# Mutating a designed binder for a SPOR domain protein

## The target and its site

The target is a SPOR domain-containing protein from a Peptococcaceae bacterium, and the sequence used may be only one domain of it. SPOR domains are best known for binding peptidoglycan in the bacterial cell wall.

Target sequence: MADWINGPCFYVSCVDGDKFVLLAGPFRTHQEALDLVDKAAKLACKLDRKAAFYSFGTVKMADGHKQGILNKYLGV

The structures and binding effects described here are all computational predictions; none is a laboratory measurement.

The site combines three kinds of surface. Val15, Phe20, Val59 and Met61 offer greasy side chains. Asp18, Asp38 and Lys66 carry charges around them. The strand containing Thr58 and Lys60 has backbone groups free to pair with another strand.

The binder is a 75-residue miniprotein.

Starting binder sequence: NPLSERLIPPKFEITAKSERRARKLAEALAKAVIEEHANRILLSIEAVVERLSNGNWVIRLTIRFARPPGELASQ

Backbone model:
Amino acid sequence: MADWINGPCFYVSCVDGDKFVLLAGPFRTHQEALDLVDKAAKLACKLDRKAAFYSFGTVKMADGHKQGILNKYLGV
Amino acid sequence: NPLSERLIPPKFEITAKSERRARKLAEALAKAVIEEHANRILLSIEAVVERLSNGNWVIRLTIRFARPPGELASQ
């Protein structure tokens, strides 16, 4: 599990109504984030039934000083 | 202080399986970035929307703010 990334990075993300949430990351490659979208979405639904209505995807950012809120649950 | 200046980058790229999902994610993230820069005047939001050959949608956003008044005066 990376603490933070100084440079381009990727996260699994969702929107809960109007609220943007970083679910998993930072990752150094887009494919790492893409590979976890479905797993992160399923976990979110177990924790919050309304997550079935959230929109999920990935985001590329210039750096990764924030941690995804599901990182420890996902083992990342 | 360089460490205290690490905010959410005002340039990002959203990827999702549909345009609607990508748009919702991009709008929510743009709002979060703007909220982090509440002390600055928003100048523009530029968006480029693409559909990839695999059917995924990509939205690239660049958000521009006016420089802080103190920073402008120091020129």

Its first strand, which includes Phe12 to Ala16, pairs with the target strand through Glu13 and Thr15. Its second helix, which includes Arg21 to Glu36, lays Leu25, Ala28 and Leu29 over the greasy patch. This starting design is the first incumbent, the design each variant must beat.

## E36M

Glu36 sits on the binder's second helix, where its negative charge forms a salt bridge with the target's Lys66. The mutation puts a neutral, greasy methionine there.

In summary, E36M is a large predicted setback, and the incumbent stays. The model finds no reliable placement for the variant, so its contacts cannot be read. Methionine cannot pair with a lysine's charge, which may be part of the reason.

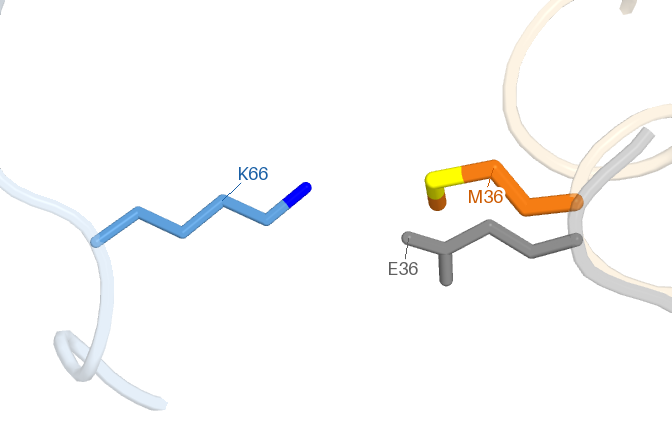
E36M in close-up, with the old side chain in gray, the new one in orange and the target's Lys66 in blue. Dashes in these pictures mark polar contacts in a single prediction; the text counts only contacts that most of the models share.

## L25Y/K31E

Both positions are on the second helix. Leu25 nestles against the target's Ser13, Cys14, Val15 and Phe20, while Lys31 only grazes Asp18. The variant brings in a larger aromatic ring at 25 and reverses the charge at 31.

In terms of binding the target, L25Y/K31E presumably makes the binder far inferior to the incumbent, which is kept. No trustworthy pose emerges. Tyrosine's bulk and hydroxyl may suit the greasy pocket poorly, and a glutamate near Asp18 would set like charges together, but the pair cannot be separated.

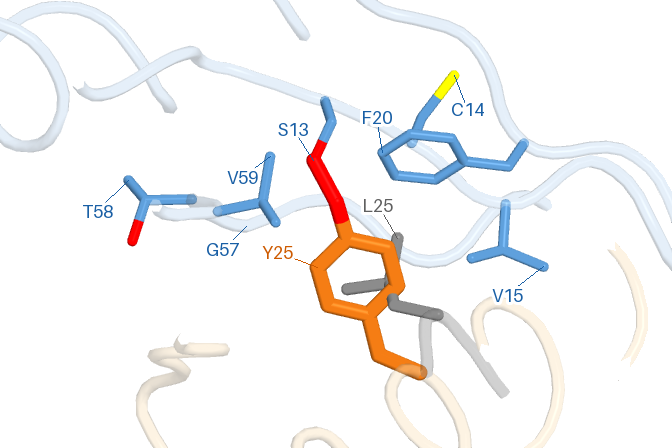
L25Y beside target residues including Val15, Phe20 and Val59.

## E13P/L25M

Glu13, on the first strand, forms a backbone hydrogen bond with the target's Lys60 and rests against it. Leu25 fills the same greasy pocket as before. This variant places proline at 13 and the more flexible methionine at 25.

Regarding the target, the E13P/L25M variant is predicted to be a much worse binder than the incumbent, which remains in place. Its binding pose is too uncertain to interpret. Proline lacks the backbone N–H that strands use in pairing, a plausible source of trouble, though L25M may contribute too.

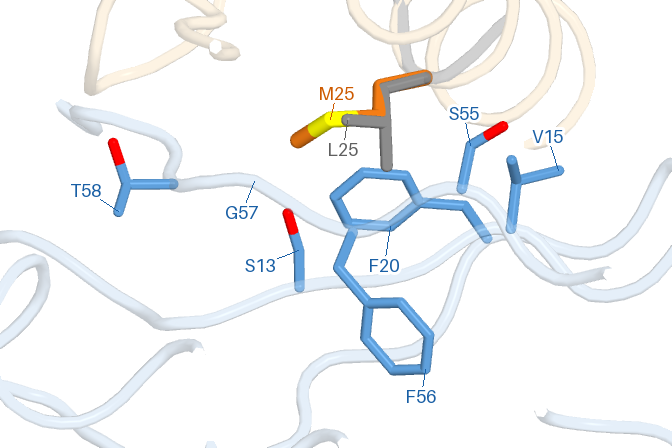
L25M, laid onto the earlier design's pose, near the target's Val15, Phe20 and Phe56.

## A16V

Ala16 lies at the end of the first strand and makes only slight contact with the target's Phe56 and Gly57. Valine keeps the greasy character but adds bulk.

The A16V variant is thought to leave this binder far less able to bind the target, so alanine stays. The prediction gives no dependable arrangement at the interface. Perhaps there is little room for a larger side chain here.

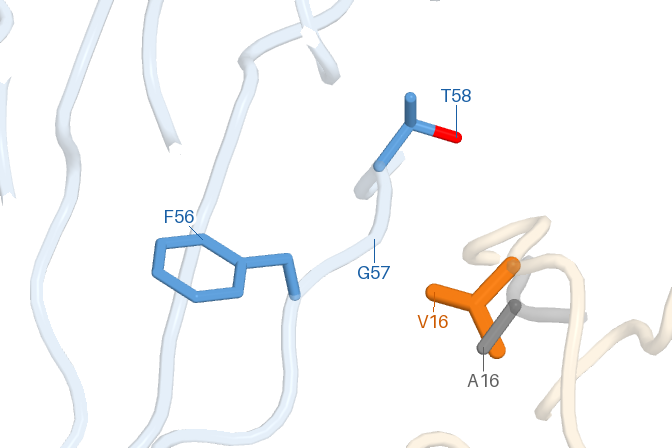
A16V, laid onto the earlier design's pose, near the target's Phe56, Gly57 and Thr58.

## L29V

Leu29 is one helical turn beyond Leu25 and presses against the target's Phe20 and Met61. Valine is also greasy, but shorter.

Given L29V, the model would expect binding that is greatly diminished, and the incumbent holds. The variant's pose is not credible enough to show what replaces the lost contacts. A likely explanation is that valine reaches less far and fills less of the space beside Phe20.

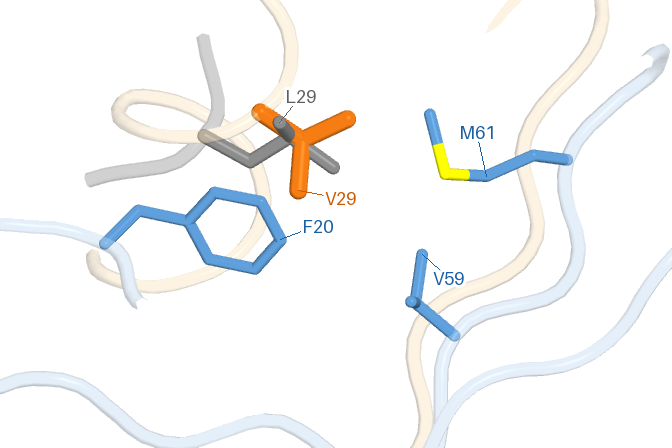
L29V facing the target's Phe20, Val59 and Met61.

## K24R/R67L

Lys24, on the second helix, lightly touches the target's Val15 and Ser55. Arg67 is in a loop and has no steady contact with the target. The mutations keep the positive charge at 24 and replace the one at 67 with a greasy side chain.

With K24R/R67L in place, the binder is predicted to outperform the incumbent, and both mutations are carried forward. Arg24 makes the same light contacts as the lysine did, and Leu67 still touches nothing steadily. The contacts therefore do not explain the gain, nor show which mutation provides it.

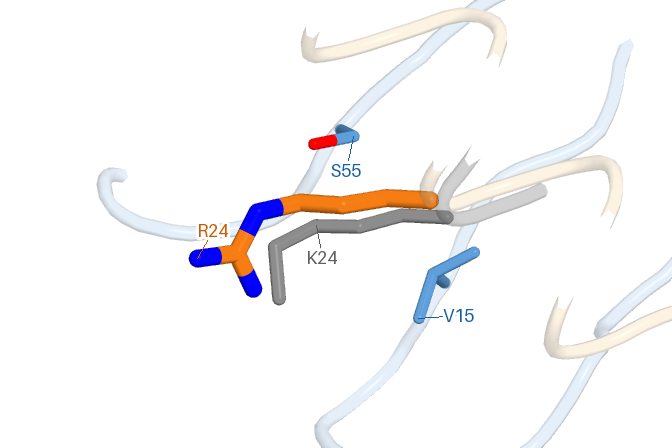
K24R near the target's Val15 and Ser55.

## F12W/K17E

Phe12, on the first strand, packs against the target's Val59 and Met61. Lys17, in the loop after that strand, forms a salt bridge with Asp38. The variant enlarges the aromatic side chain and reverses the loop charge.

In summary, F12W/K17E is a predicted setback, and the incumbent stands. Trp12 keeps Met61 but loses its packing on Val59, while Glu17 has no steady partner. Ile14 gains contact with Phe20, evidently without making up the difference. Losing the attraction to Asp38 may matter, but the two mutations were not tested apart.

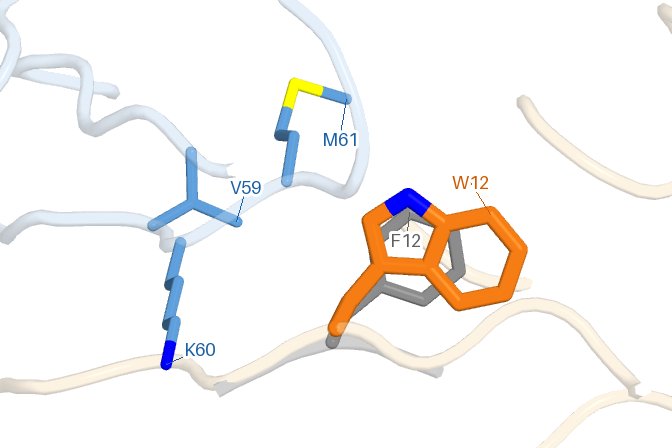
F12W against the target's Val59, Lys60 and Met61.

## A16D/R21E

Ala16 brushes Phe56 and Gly57 of the target, and Arg21, at the start of the second helix, rests on Ser55. Both mutations introduce acidic side chains.

In terms of binding the target, A16D/R21E presumably makes the binder far inferior to the incumbent, which is retained. The model cannot place the variant with confidence. A charged group beside Phe56 is a reasonable suspect, although the effect of R21E remains hidden.

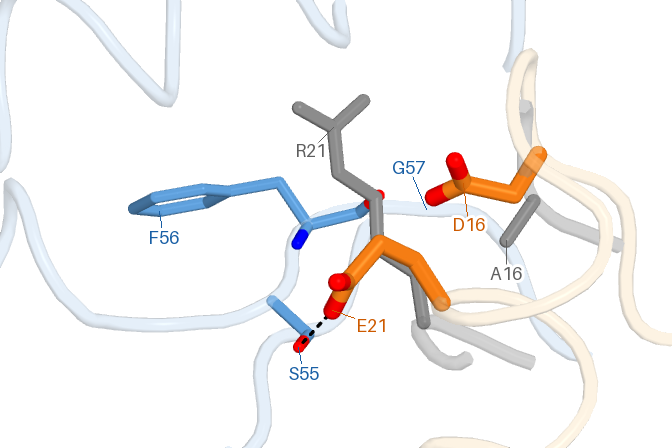
A16D and R21E near the target's Ser55, Phe56 and Gly57.

## P9A

Pro9 belongs to the loop before the first strand and makes no steady contact with the target in the incumbent. Alanine is smaller and frees the backbone from proline's ring.

Regarding the target, the P9A variant is predicted to be a better binder than the incumbent, and it takes over that role. Ala9 has no steady target contact either, so the interface offers no direct explanation. An indirect effect through the loop's flexibility is possible.

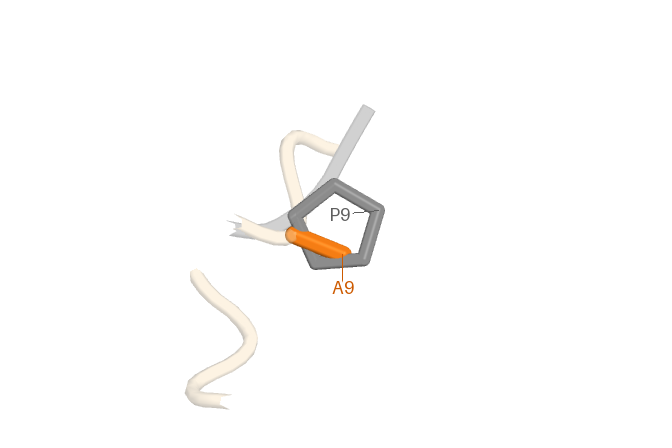
P9A in its loop, with no target residue close enough to be drawn.

## A16I/L29H

Ala16 still grazes Phe56 and Gly57, and Leu29 now packs on the target's Phe20. The variant adds a large greasy side chain at 16 and a polar ring at 29.

The A16I/L29H variant is thought to leave this binder far less able to bind the target, and neither mutation is kept. Its interface cannot be modelled with confidence. Histidine is a poorer match than leucine for a greasy surface, but the added bulk at 16 could be equally to blame.

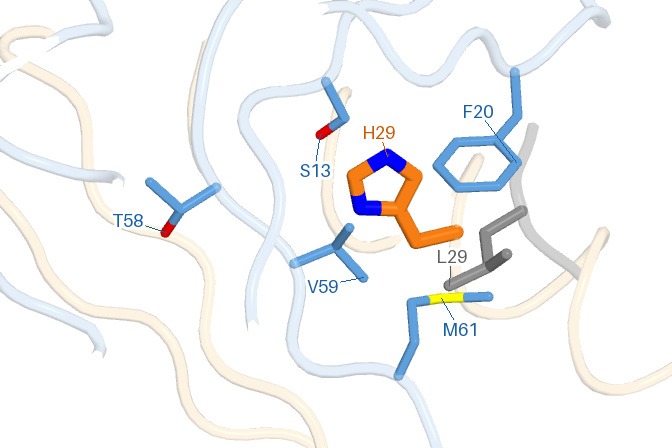
L29H near target residues including Phe20, Val59 and Met61.

## F12D

Phe12 packs on the target's Val59 and Met61. Aspartate replaces its ring with a small, negatively charged side chain.

Given F12D, the model would expect binding that is diminished, though not drastically, and phenylalanine remains. Asp12 only skims Val59, Lys60, Met61 and Ala62, and the neighboring Glu13 no longer packs on Lys60. The probable cause is the loss of greasy packing, which a charged group cannot replace.

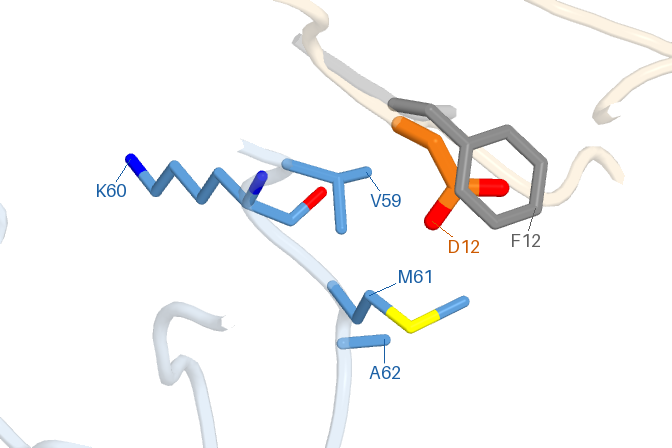
F12D beside the target's Val59, Lys60, Met61 and Ala62.

## L25S

Leu25 is buried against the target's Cys14, Val15 and Phe20. Serine is much smaller and carries a polar hydroxyl.

With L25S in place, the binder is predicted to underperform the incumbent by a wide margin, so the leucine is kept. No firm pose survives this single mutation. Serine presumably leaves the greasy pocket underfilled.

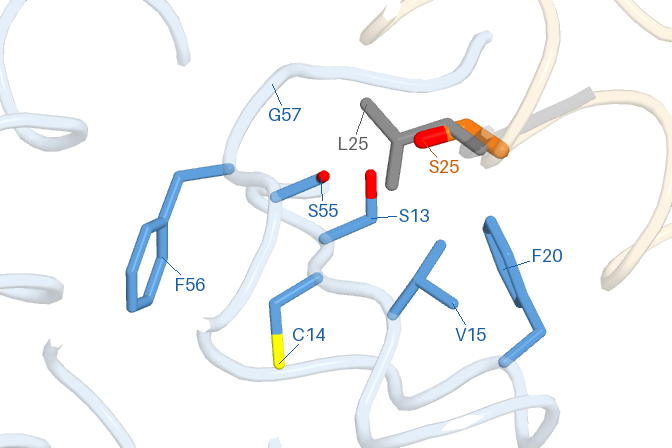
L25S near target residues including Val15, Phe20 and Phe56.

## E13Q

Glu13 pairs with the target's Lys60 through its backbone, and its side chain also packs there. Glutamine has nearly the same size but no charge.

In summary, E13Q is a neutral change by prediction, and the incumbent is left as it was. The backbone hydrogen bond persists, while the side-chain packing on Lys60 disappears. This suggests that the backbone pairing matters more here than the glutamate's charge.

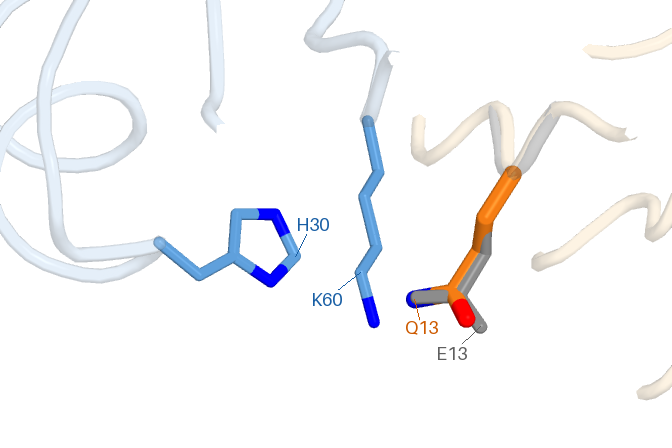
E13Q near the target's His30 and Lys60.

## A16G

Ala16 makes its usual slight contact with Phe56 and Gly57. Glycine removes the side chain altogether.

In terms of binding the target, A16G presumably makes the binder far inferior to the incumbent, which does not change. Gly16 keeps no steady contact with the target. So small a loss of contact hardly accounts for so large an effect; glycine's extra backbone flexibility may add to it.

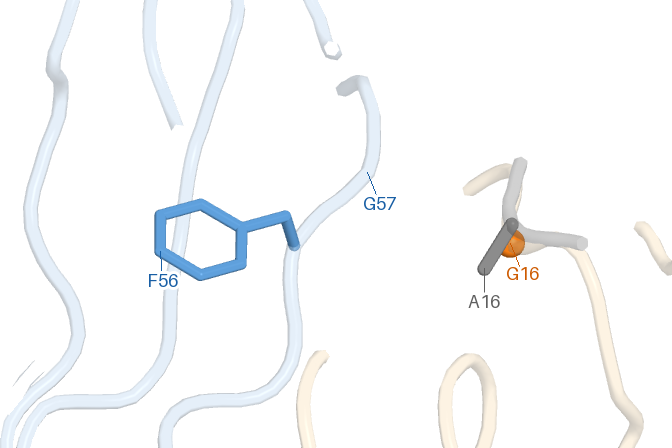
A16G beside the target's Phe56 and Gly57.

## A16V/R24K

Ala16 is as before, and Arg24 lightly touches the target's Val15, Gly17, Phe53 and Ser55. The variant combines valine at 16 with a return to lysine at 24.

Regarding the target, the A16V/R24K variant is predicted to be a much worse binder than the incumbent, which persists. The modelled complex is too uncertain for its contacts to be read. Valine alone was costly in the earlier design, so it may dominate here, leaving the share of R24K unknown.

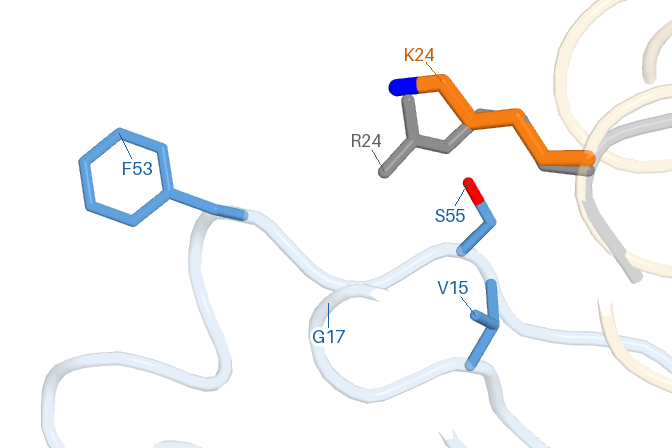
R24K, laid onto the earlier design's pose, near the target's Val15, Gly17, Phe53 and Ser55.

## F12L/E36D

Phe12 packs on Val59 and Met61, and Glu36 holds its salt bridge with the target's Lys66. Leucine is greasy but not aromatic; aspartate keeps the negative charge on a shorter side chain.

The F12L/E36D variant is thought to leave this binder far less able to bind the target, and the incumbent is unchanged. The model settles on no convincing pose. Aspartate's shorter reach toward Lys66 could be one factor and the lost ring another.

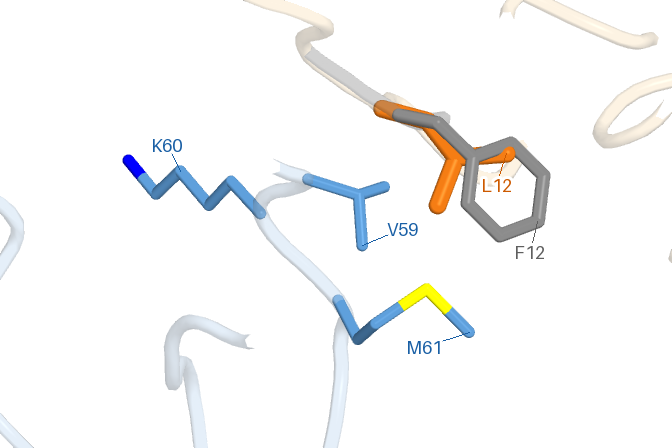
F12L facing the target's Val59, Lys60 and Met61.

## K31A

Lys31, on the second helix, now forms a salt bridge with the target's Asp18. Alanine removes both the charge and the reach.

Given K31A, the model would expect binding that is essentially unaltered, and the incumbent keeps its lysine. Ala31 has no steady target contact. The lost salt bridge apparently contributes little, as can happen when water competes for the charges.

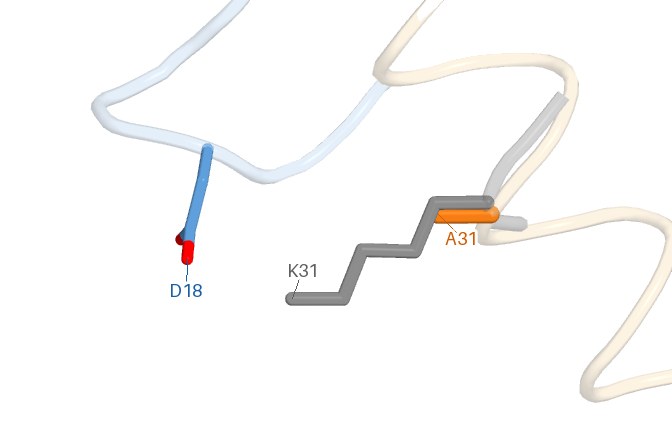
K31A near the target's Asp18.

## R21D

Arg21 packs on the target's Ser55. Aspartate is shorter and reverses the charge.

With R21D in place, the binder is predicted to outperform the incumbent and so replaces it. Asp21 still packs on Ser55 and adds a hydrogen bond to it. Nearby, Arg24 gains a hydrogen bond to the backbone of Phe53, and Leu25 now packs on Ser55. These added polar contacts probably help.

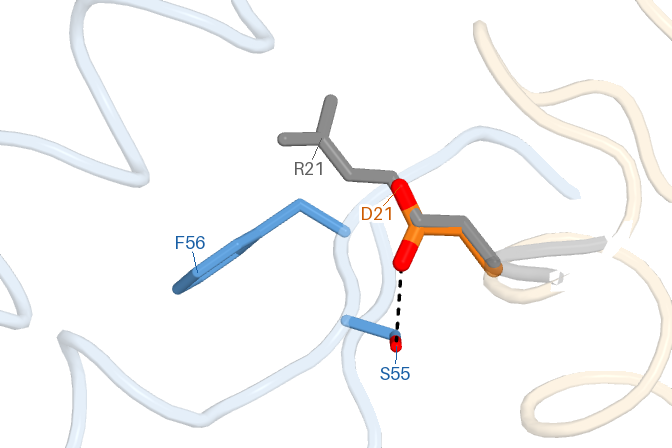
R21D near the target's Ser55 and Phe56.

## The best design

The last incumbent is the overall best. It carries K24R, R67L, P9A and R21D, and is predicted to bind far better than the starting design.

Final binder sequence: NPLSERLIAPKFEITAKSERDARRLAEALAKAVIEEHANRILLSIEAVVERLSNGNWVIRLTIRFALPPGELASQ

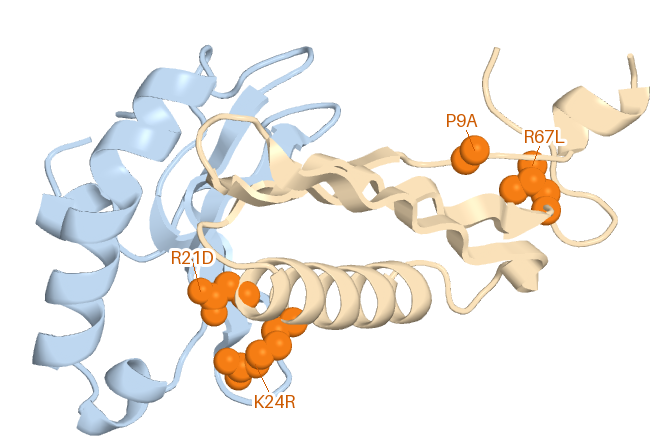
The whole final complex, with the target in pale blue, the binder in pale orange and the side chains that differ from the start as orange spheres.

## What this target wants from a binder

The predictions favor a greasy core on the second helix. Leucine suits position 25, against the target's Val15 and Phe20, and position 29, against Phe20. Serine at 25 and valine at 29 are each very costly alone; tyrosine or methionine at 25 and histidine at 29 fail only in combinations.

On the first strand, position 12 favors phenylalanine against Val59 and Met61. Aspartate is worse there, while tryptophan and leucine were tested only alongside other mutations. Position 13 needs its backbone pairing with Lys60 more than its charge: glutamine is tolerated, and proline is best avoided, though its one test included L25M. Position 16 favors alanine, since both valine and glycine are very costly alone.

Around this core, polar chemistry depends on place. Glutamate at 36, facing Lys66, should not become methionine, and aspartate is unproven. Lysine at 17 suits Asp38, though its reversal was tested only with F12W. Lysine at 31 appears dispensable. Near Ser55, aspartate at 21 and arginine at 24 form a favorable hydrogen-bonding group, although the separate value of K24R is unresolved. Finally, P9A is a reminder that a residue without steady target contact can still affect predicted binding.